The target is a cytochrome P460 domain-containing protein from Geobacteraceae.

Target sequence: MKKAVSILTIATLCGAAGAAYAAEQGSLPRNYEKWEKSKARIITDKKSMFYGIHYIYVNKKAMPTYKNGGANYPAGSRFVAVNYSIKEEGGKQVPGKKTMIVVMQRDKKQPETGGWRFVGFTPDGKPSGLDGKRDCFGCHEKDAKERGFVLSRYADFK

Starting nanobody, numbered sequentially along the chain: AVQLQASGGGFVQPGGSLRLSCAASGFTNPFLSMGWFRQAPGKEREFVSAIILFLGLTYYADSVKGRFTISRDNSKNTVYLQMNSLRAEDTATYYCAAAEIYAKDDLSSYDYWGQGTQVTVSS

Predicted starting complex, target first:
């Protein structure tokens, strides 16, 4: 129901704002692992926060725009990036532990981050505290503005 | 092998300051998080502070906010804990910890631990 009234009535003045804010932070999509998944990308630059083995998942709403290299993503578009450490097995680099998860959610009410909400998660799905404007959007604005602020390209997906 | 070398503990009077350091070596994957935990005799190990190394994001237990500051060196393999306005309840063994994952205050997310350094605050 639309009434988190117990928080409002308990809140000495600010409880409703807290509940609304929590809902807006978004959540890790439950079924993202069933979305179309990229091939692995191995990033060996130890200075990169994305060092490791990197996958991107793209939902059905985002895929047509992504395939066409377009910029105008519809509402409901989501991307999930999942990163793993690198483990050496038998002379091959294979995924180790999951290190972090980042979600891009289309949100036209976020003009300061190009109409996208960026949310970071720890490997177990808890919010990591990443700030989309401070930590994420600068690179997306610099390198992907003409592609709707989506850094990855479908040509590198398969 | 991964080693976390903690130092800087000691004896100090209430209101005093100490600076702890923790240097990491022997790692093949970079750490995403490093932090400080502490344990007083007879108590469970508790979160003190953490930093996300590439972003500089910092986290603090409520009991230390405004008094303690975590920071990192430019190489991102050494972290420091500046402890100001020390109180008797800050007396504990302080442990440095590191994780290859994005970790905050969850002790189970840290796979690598130093041997600890003693901090004693008494008059």
């Amino acid at each position: 129901m639309k009434k988190a009234v117990s928080i409002l009535t308990i809140a000495t003045l600010c409880g409703a704002a807290g509940a609304a804010y929590a809902a807006e932070q978004g959540s890790l999509p439950r079924n993202y692992e069933k979305w179309e998944k990229s091939k692995a990308r191995i990033i060996t630059d130890k200075k990169s926060m994305f060092y490791g083995i990197h996958y991107i998942y793209v939902n059905k709403k985002a895929m047509p725009t992504y395939k066409n290299g377009g910029a105008n993503y519809p509402a409901g578009s989501r991307f999930v990036a999942v990163n793993y450490s690198i483990k050496e097995e038998g002379g091959k680099q294979v995924p180790g532990k999951k290190t972090m998860i980042v979600v891009m959610q289309r949100d036209k009410k976020q003009p300061e981050t190009g109409g996208w909400r960026f949310v970071g998660f720890t490997p177990d799905g808890k919010p990591s505290g990443l700030d989309g404007k401070r930590d994420c959007f600068g690179c997306h604005e610099k390198d992907a503005k003409e592609r709707g602020f989506v850094l990855s390209r479908y040509a590198d997906f398969k | 092998a991964v080693q976390l070398q903690a130092s800087g503990g000691g004896f100090v009077q209430p209101g005093g300051s100490l600076r702890l350091s923790c240097a990491a070596s022997g790692f093949t994957n970079p750490f995403l998080s490093m932090g400080w935990f502490r344990q007083a005799p007879g108590k469970e190990r508790e979160f003190v502070s953490a930093i996300i190394l590439f972003l500089g994001l910092t986290y603090y237990a409520d009991s230390v906010k405004g008094r303690f500051t975590i920071s990192r060196d430019n190489s991102k393999n050494t972290v420091y804990l500046q402890m100001n306005s020390l109180r008797a309840e800050d007396t504990a063994t302080y442990y440095c910890a590191a994780a290859e994952i994005y970790a905050k205050d969850d002790l189970s997310s840290y796979d690598y631990w130093g041997q600890g350094t003693q901090v004693t605050v008494s008059s």

All structures and binding changes are computed predictions, and none has been confirmed by measurement.

## Variant 1: L55G and I101L

In the starting binder, L55 in CDR2 lies against target M49 and D135, and I101 in CDR3 against target T99 and P123. Carrying L55G and I101L, the binder is predicted to attach far less firmly, and neither substitution is kept. No reliable pose emerges. Removing one hydrophobic side chain and reshaping another could each disturb packing.

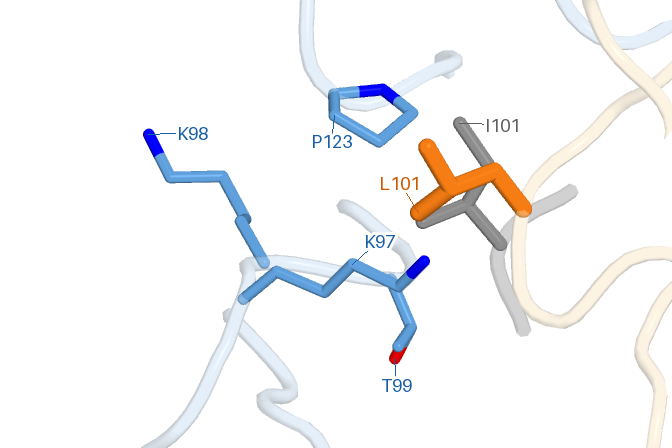
I101L near target K97, K98, T99 and P123, with the old side chain gray, the new one orange and target residues blue. Dashes in these pictures mark polar contacts in a single prediction; the text follows the consensus of the predictions, so the two can differ.

## Variant 2: P30R and Y102N

Binder P30 in CDR1 rests on target Y51, while binder Y102 forms a backbone hydrogen bond with target T99 and contacts M100, S128 and L130. As a result of P30R and Y102N, predicted affinity decreases, and the start remains the parent sequence. The variant cannot be placed with confidence, but the loss of either ring may be responsible.

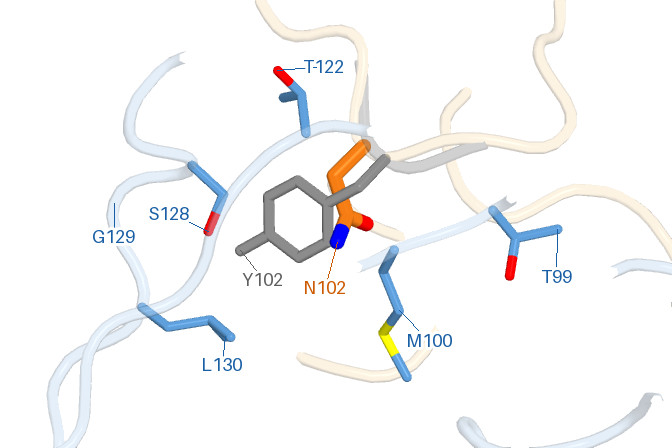
Y102N, overlaid on the parent pose, near target T99, M100, S128 and L130.

## Variant 3: F54Y and Y102R

Binder F54 covers target K47, S48 and M49, and binder Y102 adjoins target M100 and L130. When F54Y and Y102R are applied, modelled binding weakens sharply, so both are discarded. Without a dependable pose, it is only an inference that a hydroxyl or a charge suits these partly nonpolar sites poorly.

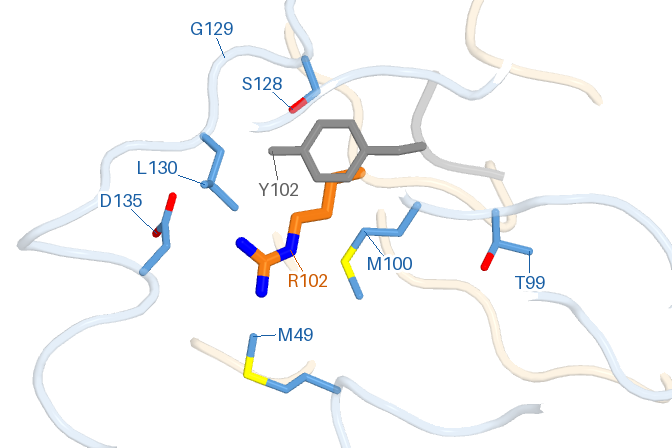
Y102R near target T99, M100, S128 and L130.

## Variant 4: P30L

This substitution alters only the binder proline that rests on target Y51. When P30L is put into the binder, predicted affinity falls steeply, and proline stays. No binding geometry is resolved. Since both variants lacking P30 fare worse, its rigid ring may shape CDR1 to fit the target.

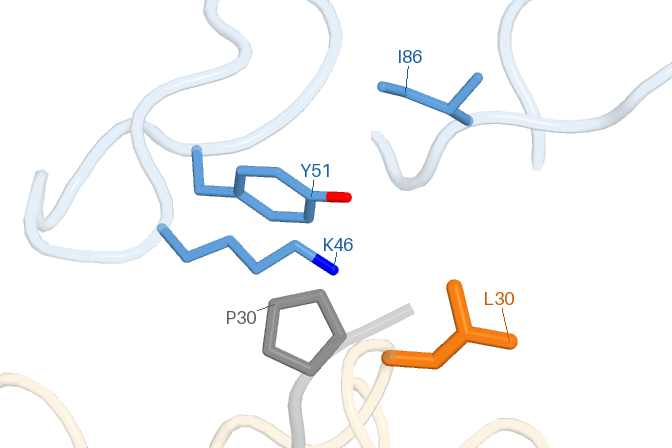
P30L near target K46, Y51 and I86.

## Variant 5: L57F and Y102Q

Binder L57 in CDR2 only grazes target G129, L130 and R134, whereas binder Y102 lies against target M100, S128 and L130. For the L57F and Y102Q variant, the interface is predicted to bind better, and this becomes the parent sequence.

F57 meets target S128 and G129, while Q102 retains the backbone bond to target T99 and contacts M100 and T122. The pose shifts, bringing binder I52 and L55 against target S128. Binder Y59 moves its hydrogen bond from the backbone of target S128 to that of P127, which loses its bond to binder K104. Closer packing along this target loop may explain the gain, but neither substitution can be credited alone.

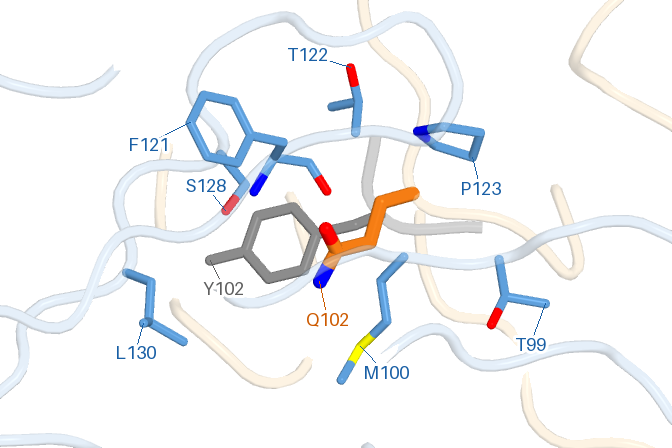
Y102Q near target T99, M100, T122 and S128.

## Variant 6: F57Y and E100S

Binder F57 sits on target S128 and G129, and binder E100 in CDR3 brushes target S85 and T99. There is reason to expect that F57Y and E100S make binding neither appreciably stronger nor weaker, so the parent sequence stands. Y57 keeps the same contacts and S100 just reaches T99, suggesting that neither the added hydroxyl nor the lost charge matters much.

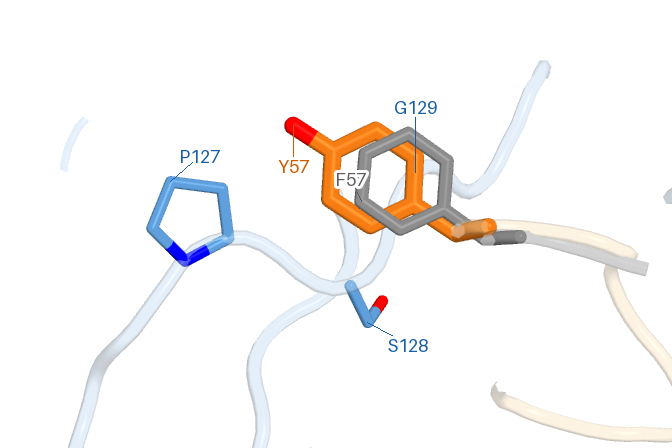
F57Y near target P127, S128 and G129.

## Variant 7: L55I and F57L

Binder L55 now contacts target M49, S128, L130 and D135, with binder F57 nearby on S128 and G129. Carrying L55I and F57L, the binder is expected to attach less firmly, and the pair is dropped.

I55 retains only target D135, and L57 only G129. Binder I52 loses its packing against target S128, and binder Y59 bonds to the S128 backbone again. Isoleucine branches closer to the backbone than leucine and may fill the site less well, although its effect is not isolated.

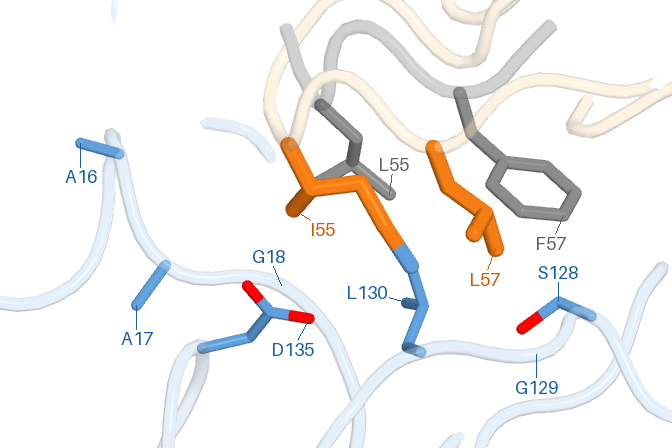
L55I and F57L near target S128, G129, L130 and D135.

## Variant 8: F54Y and I101T

Binder F54 lies along target K47 to M49, and binder I101 touches target K97, T99 and P123. As a result of F54Y and I101T, computed affinity decreases greatly, and neither is retained. No trustworthy pose is available. Each substitution adds a hydroxyl to a hydrophobic contact, where shedding water may be costly.

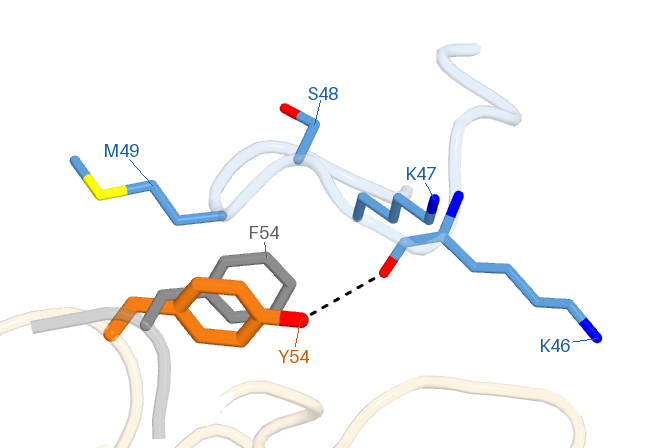
F54Y near target K46, K47, S48 and M49.

## Variant 9: L55G and F57L

Binder L55 and F57 together cover target S128 to L130, with L55 also reaching M49 and D135. When L55G and F57L are applied, binding is predicted to weaken severely, leaving the parent sequence unchanged. The new contacts are uncertain, but glycine offers no side chain for packing and may loosen CDR2, consistent with variant 1.

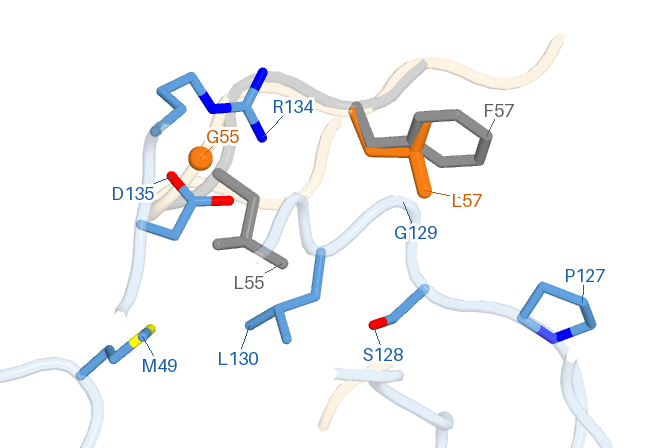
L55G and F57L, overlaid on the parent pose, near target M49, S128, G129, L130 and D135.

## Variant 10: Q102H

Binder Q102 pairs its backbone with target T99 and lies against M100 and T122. With Q102H in the binder, predicted affinity falls sharply, and glutamine is kept. The complex is not confidently modelled. Ring bulk alone is an unconvincing explanation, because the starting design accommodates tyrosine here.

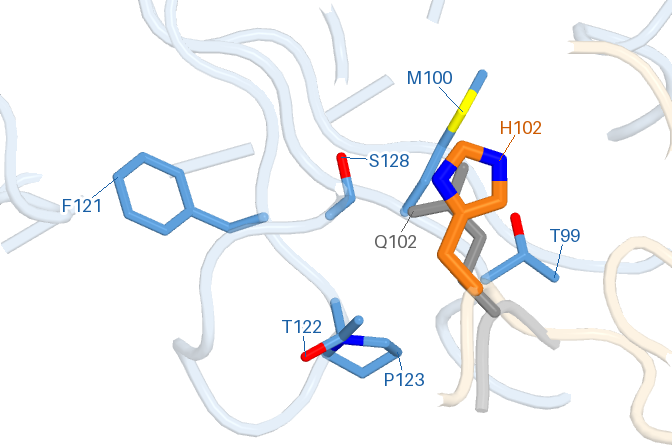
Q102H near target T99, M100 and T122.

## Variant 11: L32F

Binder L32 in CDR1 leans on target T99. For the L32F variant, the interface is predicted to bind far worse, so leucine remains. No reliable pose shows why, though the larger ring may crowd the target strand that pairs with CDR3.

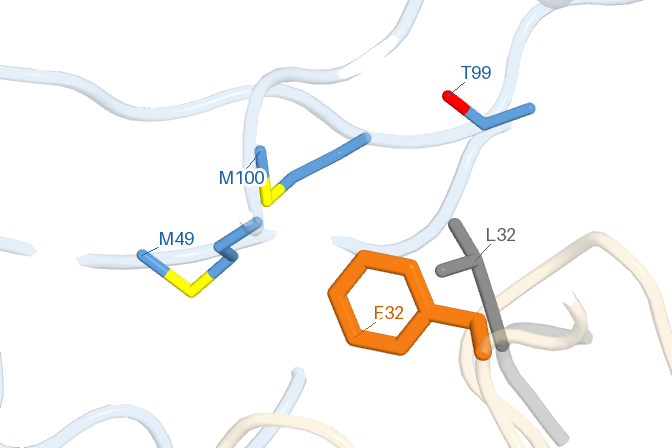
L32F near target M49, T99 and M100.

## Variant 12: Q102N

This substitution shortens the binder side chain beside target M100 and T122 while preserving its amide. There is reason to expect that Q102N makes binding much weaker, and it is not adopted. The binder's placement is unresolved, but the result suggests that an amide is insufficient without glutamine's reach.

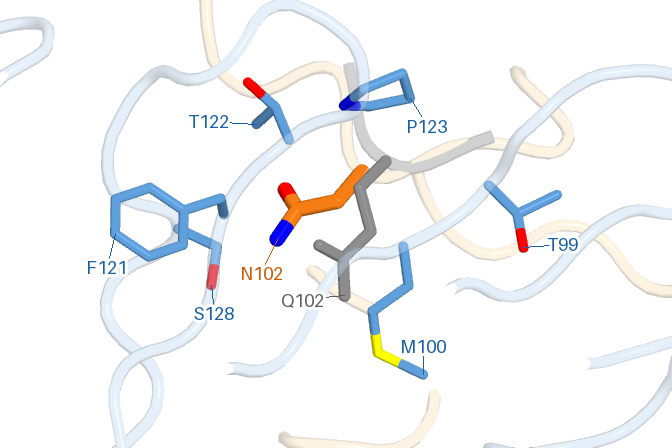
Q102N near target T99, M100 and T122.

## Variant 13: N29S

In the parent sequence, binder N29 in CDR1 lies against target Y51 and hydrogen-bonds to it. Carrying N29S, the binder is predicted to attach more firmly, and the substitution is carried forward. S29 only skims Y51 and lacks the hydrogen bond, so the contacts do not explain the improvement.

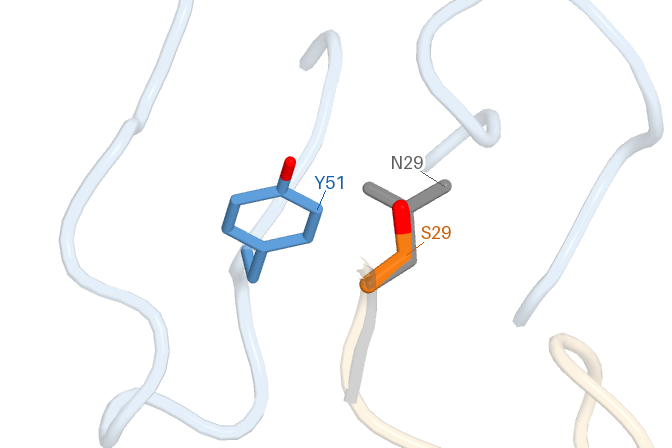
N29S near target Y51, with the previous binder overlaid on the new pose.

## Variant 14: I52L and F57L

In CDR2, binder I52 touches target S128, and binder F57 touches S128 and G129. As a result of I52L and F57L, predicted affinity increases, and both enter the parent sequence.

L52 only brushes target S128, L57 keeps G129, and binder L55 loses S128 and L130. Binder Y59 switches its hydrogen bond back to the target S128 backbone, while binder K104 regains its bond to the target P127 backbone and contacts T122. This rearrangement may outweigh the lost packing. F57L also appears in less favorable variants, so it cannot be called beneficial by itself.

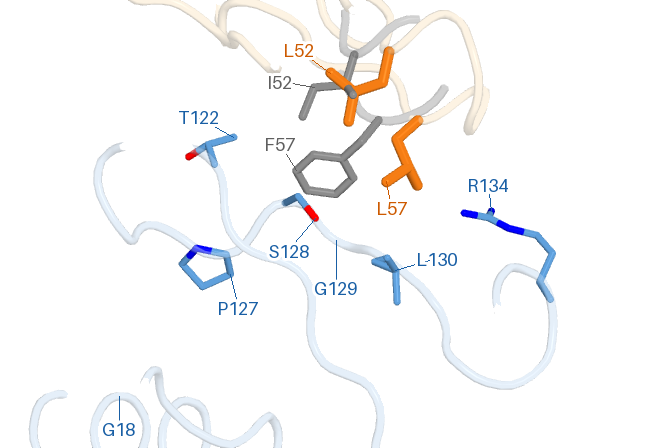
I52L and F57L near target T122, P127, S128 and G129.

## Variant 15: D111W

Binder D111 in CDR3 forms a salt bridge with target K97. When D111W is applied, modelled binding weakens, and aspartate is retained. W111 lies against the lysine, and binder I101 loses its own contact with that residue. Aromatic packing apparently does not compensate for the missing charge pair.

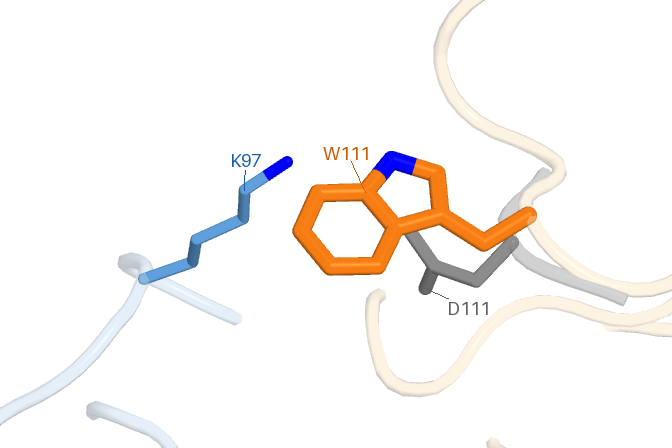
D111W beside target K97.

## Variant 16: F54E and Y59H

Binder F54 spans target K47 to M49, and binder Y59 hydrogen-bonds to the target S128 backbone. When F54E and Y59H are introduced, predicted affinity falls substantially, and both are rejected.

E54 keeps only target M49, and H59 scarcely reaches S128. Binder L52 gains packing against S128, and binder D105 forms a salt bridge with target K126, but these additions seem unable to offset the lost aromatic contact and hydrogen bond.

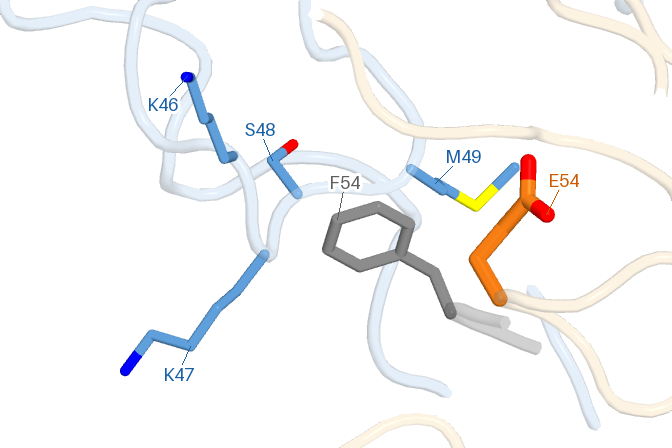
F54E near target K46, K47, S48 and M49.

## Variant 17: Y59P

Here only the binder tyrosine bonded to the target S128 backbone changes. For the Y59P variant, computed binding is far worse, and tyrosine stays. No credible pose results. Proline cannot supply that hydrogen bond and may also distort the end of CDR2.

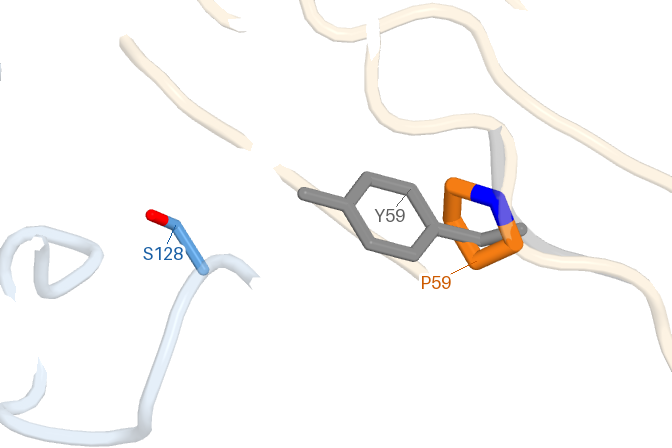
Y59P, overlaid on the parent pose, near target S128.

## Variant 18: F54W and E100R

Binder F54 rests on target K47, S48 and M49, while binder E100 makes only marginal contact with target S85 and T99. There is reason to expect that F54W and E100R make binding weaker, so neither is kept.

The binder adopts a different pose, with W54 against target M49, G129, L130 and D135, and R100 grazing target K47. The larger ring may not fit the original site, although the charge reversal could also contribute.

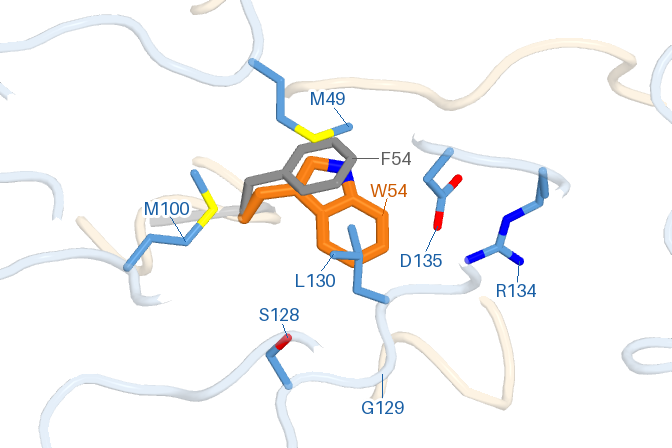
F54W near target M49, G129, L130 and D135, with the previous binder overlaid on the new pose.

## Final design and interface preferences

The best design is variant 14, which differs from the start by N29S, I52L and Y102Q, with position 57 back at leucine. It is predicted to bind far better than the start, and its interface is modelled with moderate confidence.

Final sequence: AVQLQASGGGFVQPGGSLRLSCAASGFTSPFLSMGWFRQAPGKEREFVSAILLFLGLTYYADSVKGRFTISRDNSKNTVYLQMNSLRAEDTATYYCAAAEIQAKDDLSSYDYWGQGTQVTVSS

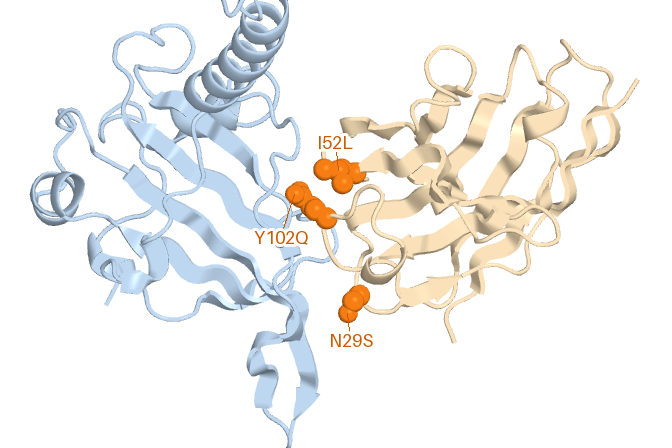
The final complex, with the target pale blue, the binder pale orange and side chains that differ from the start as orange spheres.

The predictions favor closely fitted hydrophobic side chains: binder P30 on target K46 and Y51, L32 on target T99, F54 on target K47 to M49, L55 on target M49 and D135, and I101 on target K97, T99 and P123. Single substitutions support P30 and L32, whereas evidence for the others comes from paired changes.

The favored polar anchors are binder Q102, paired backbone to backbone with target T99, binder Y59 and K104, bonded to the target backbone at S128 and P127 respectively, and an acidic D111 opposite target K97. Binder T28 also makes a backbone hydrogen bond to target K46, though neither it nor K104 is varied. Serine is preferred to asparagine at binder position 29, leucine is accepted at 52, and positions 57 and 100 appear to allow some variation.

The predictions argue against leucine at binder position 30, phenylalanine at 32, proline at 59, asparagine or histidine at 102, and trading the salt bridge at 111 for bulk. With less certainty, they also disfavor a more polar or larger residue at 54 and replacement of L55 or I101.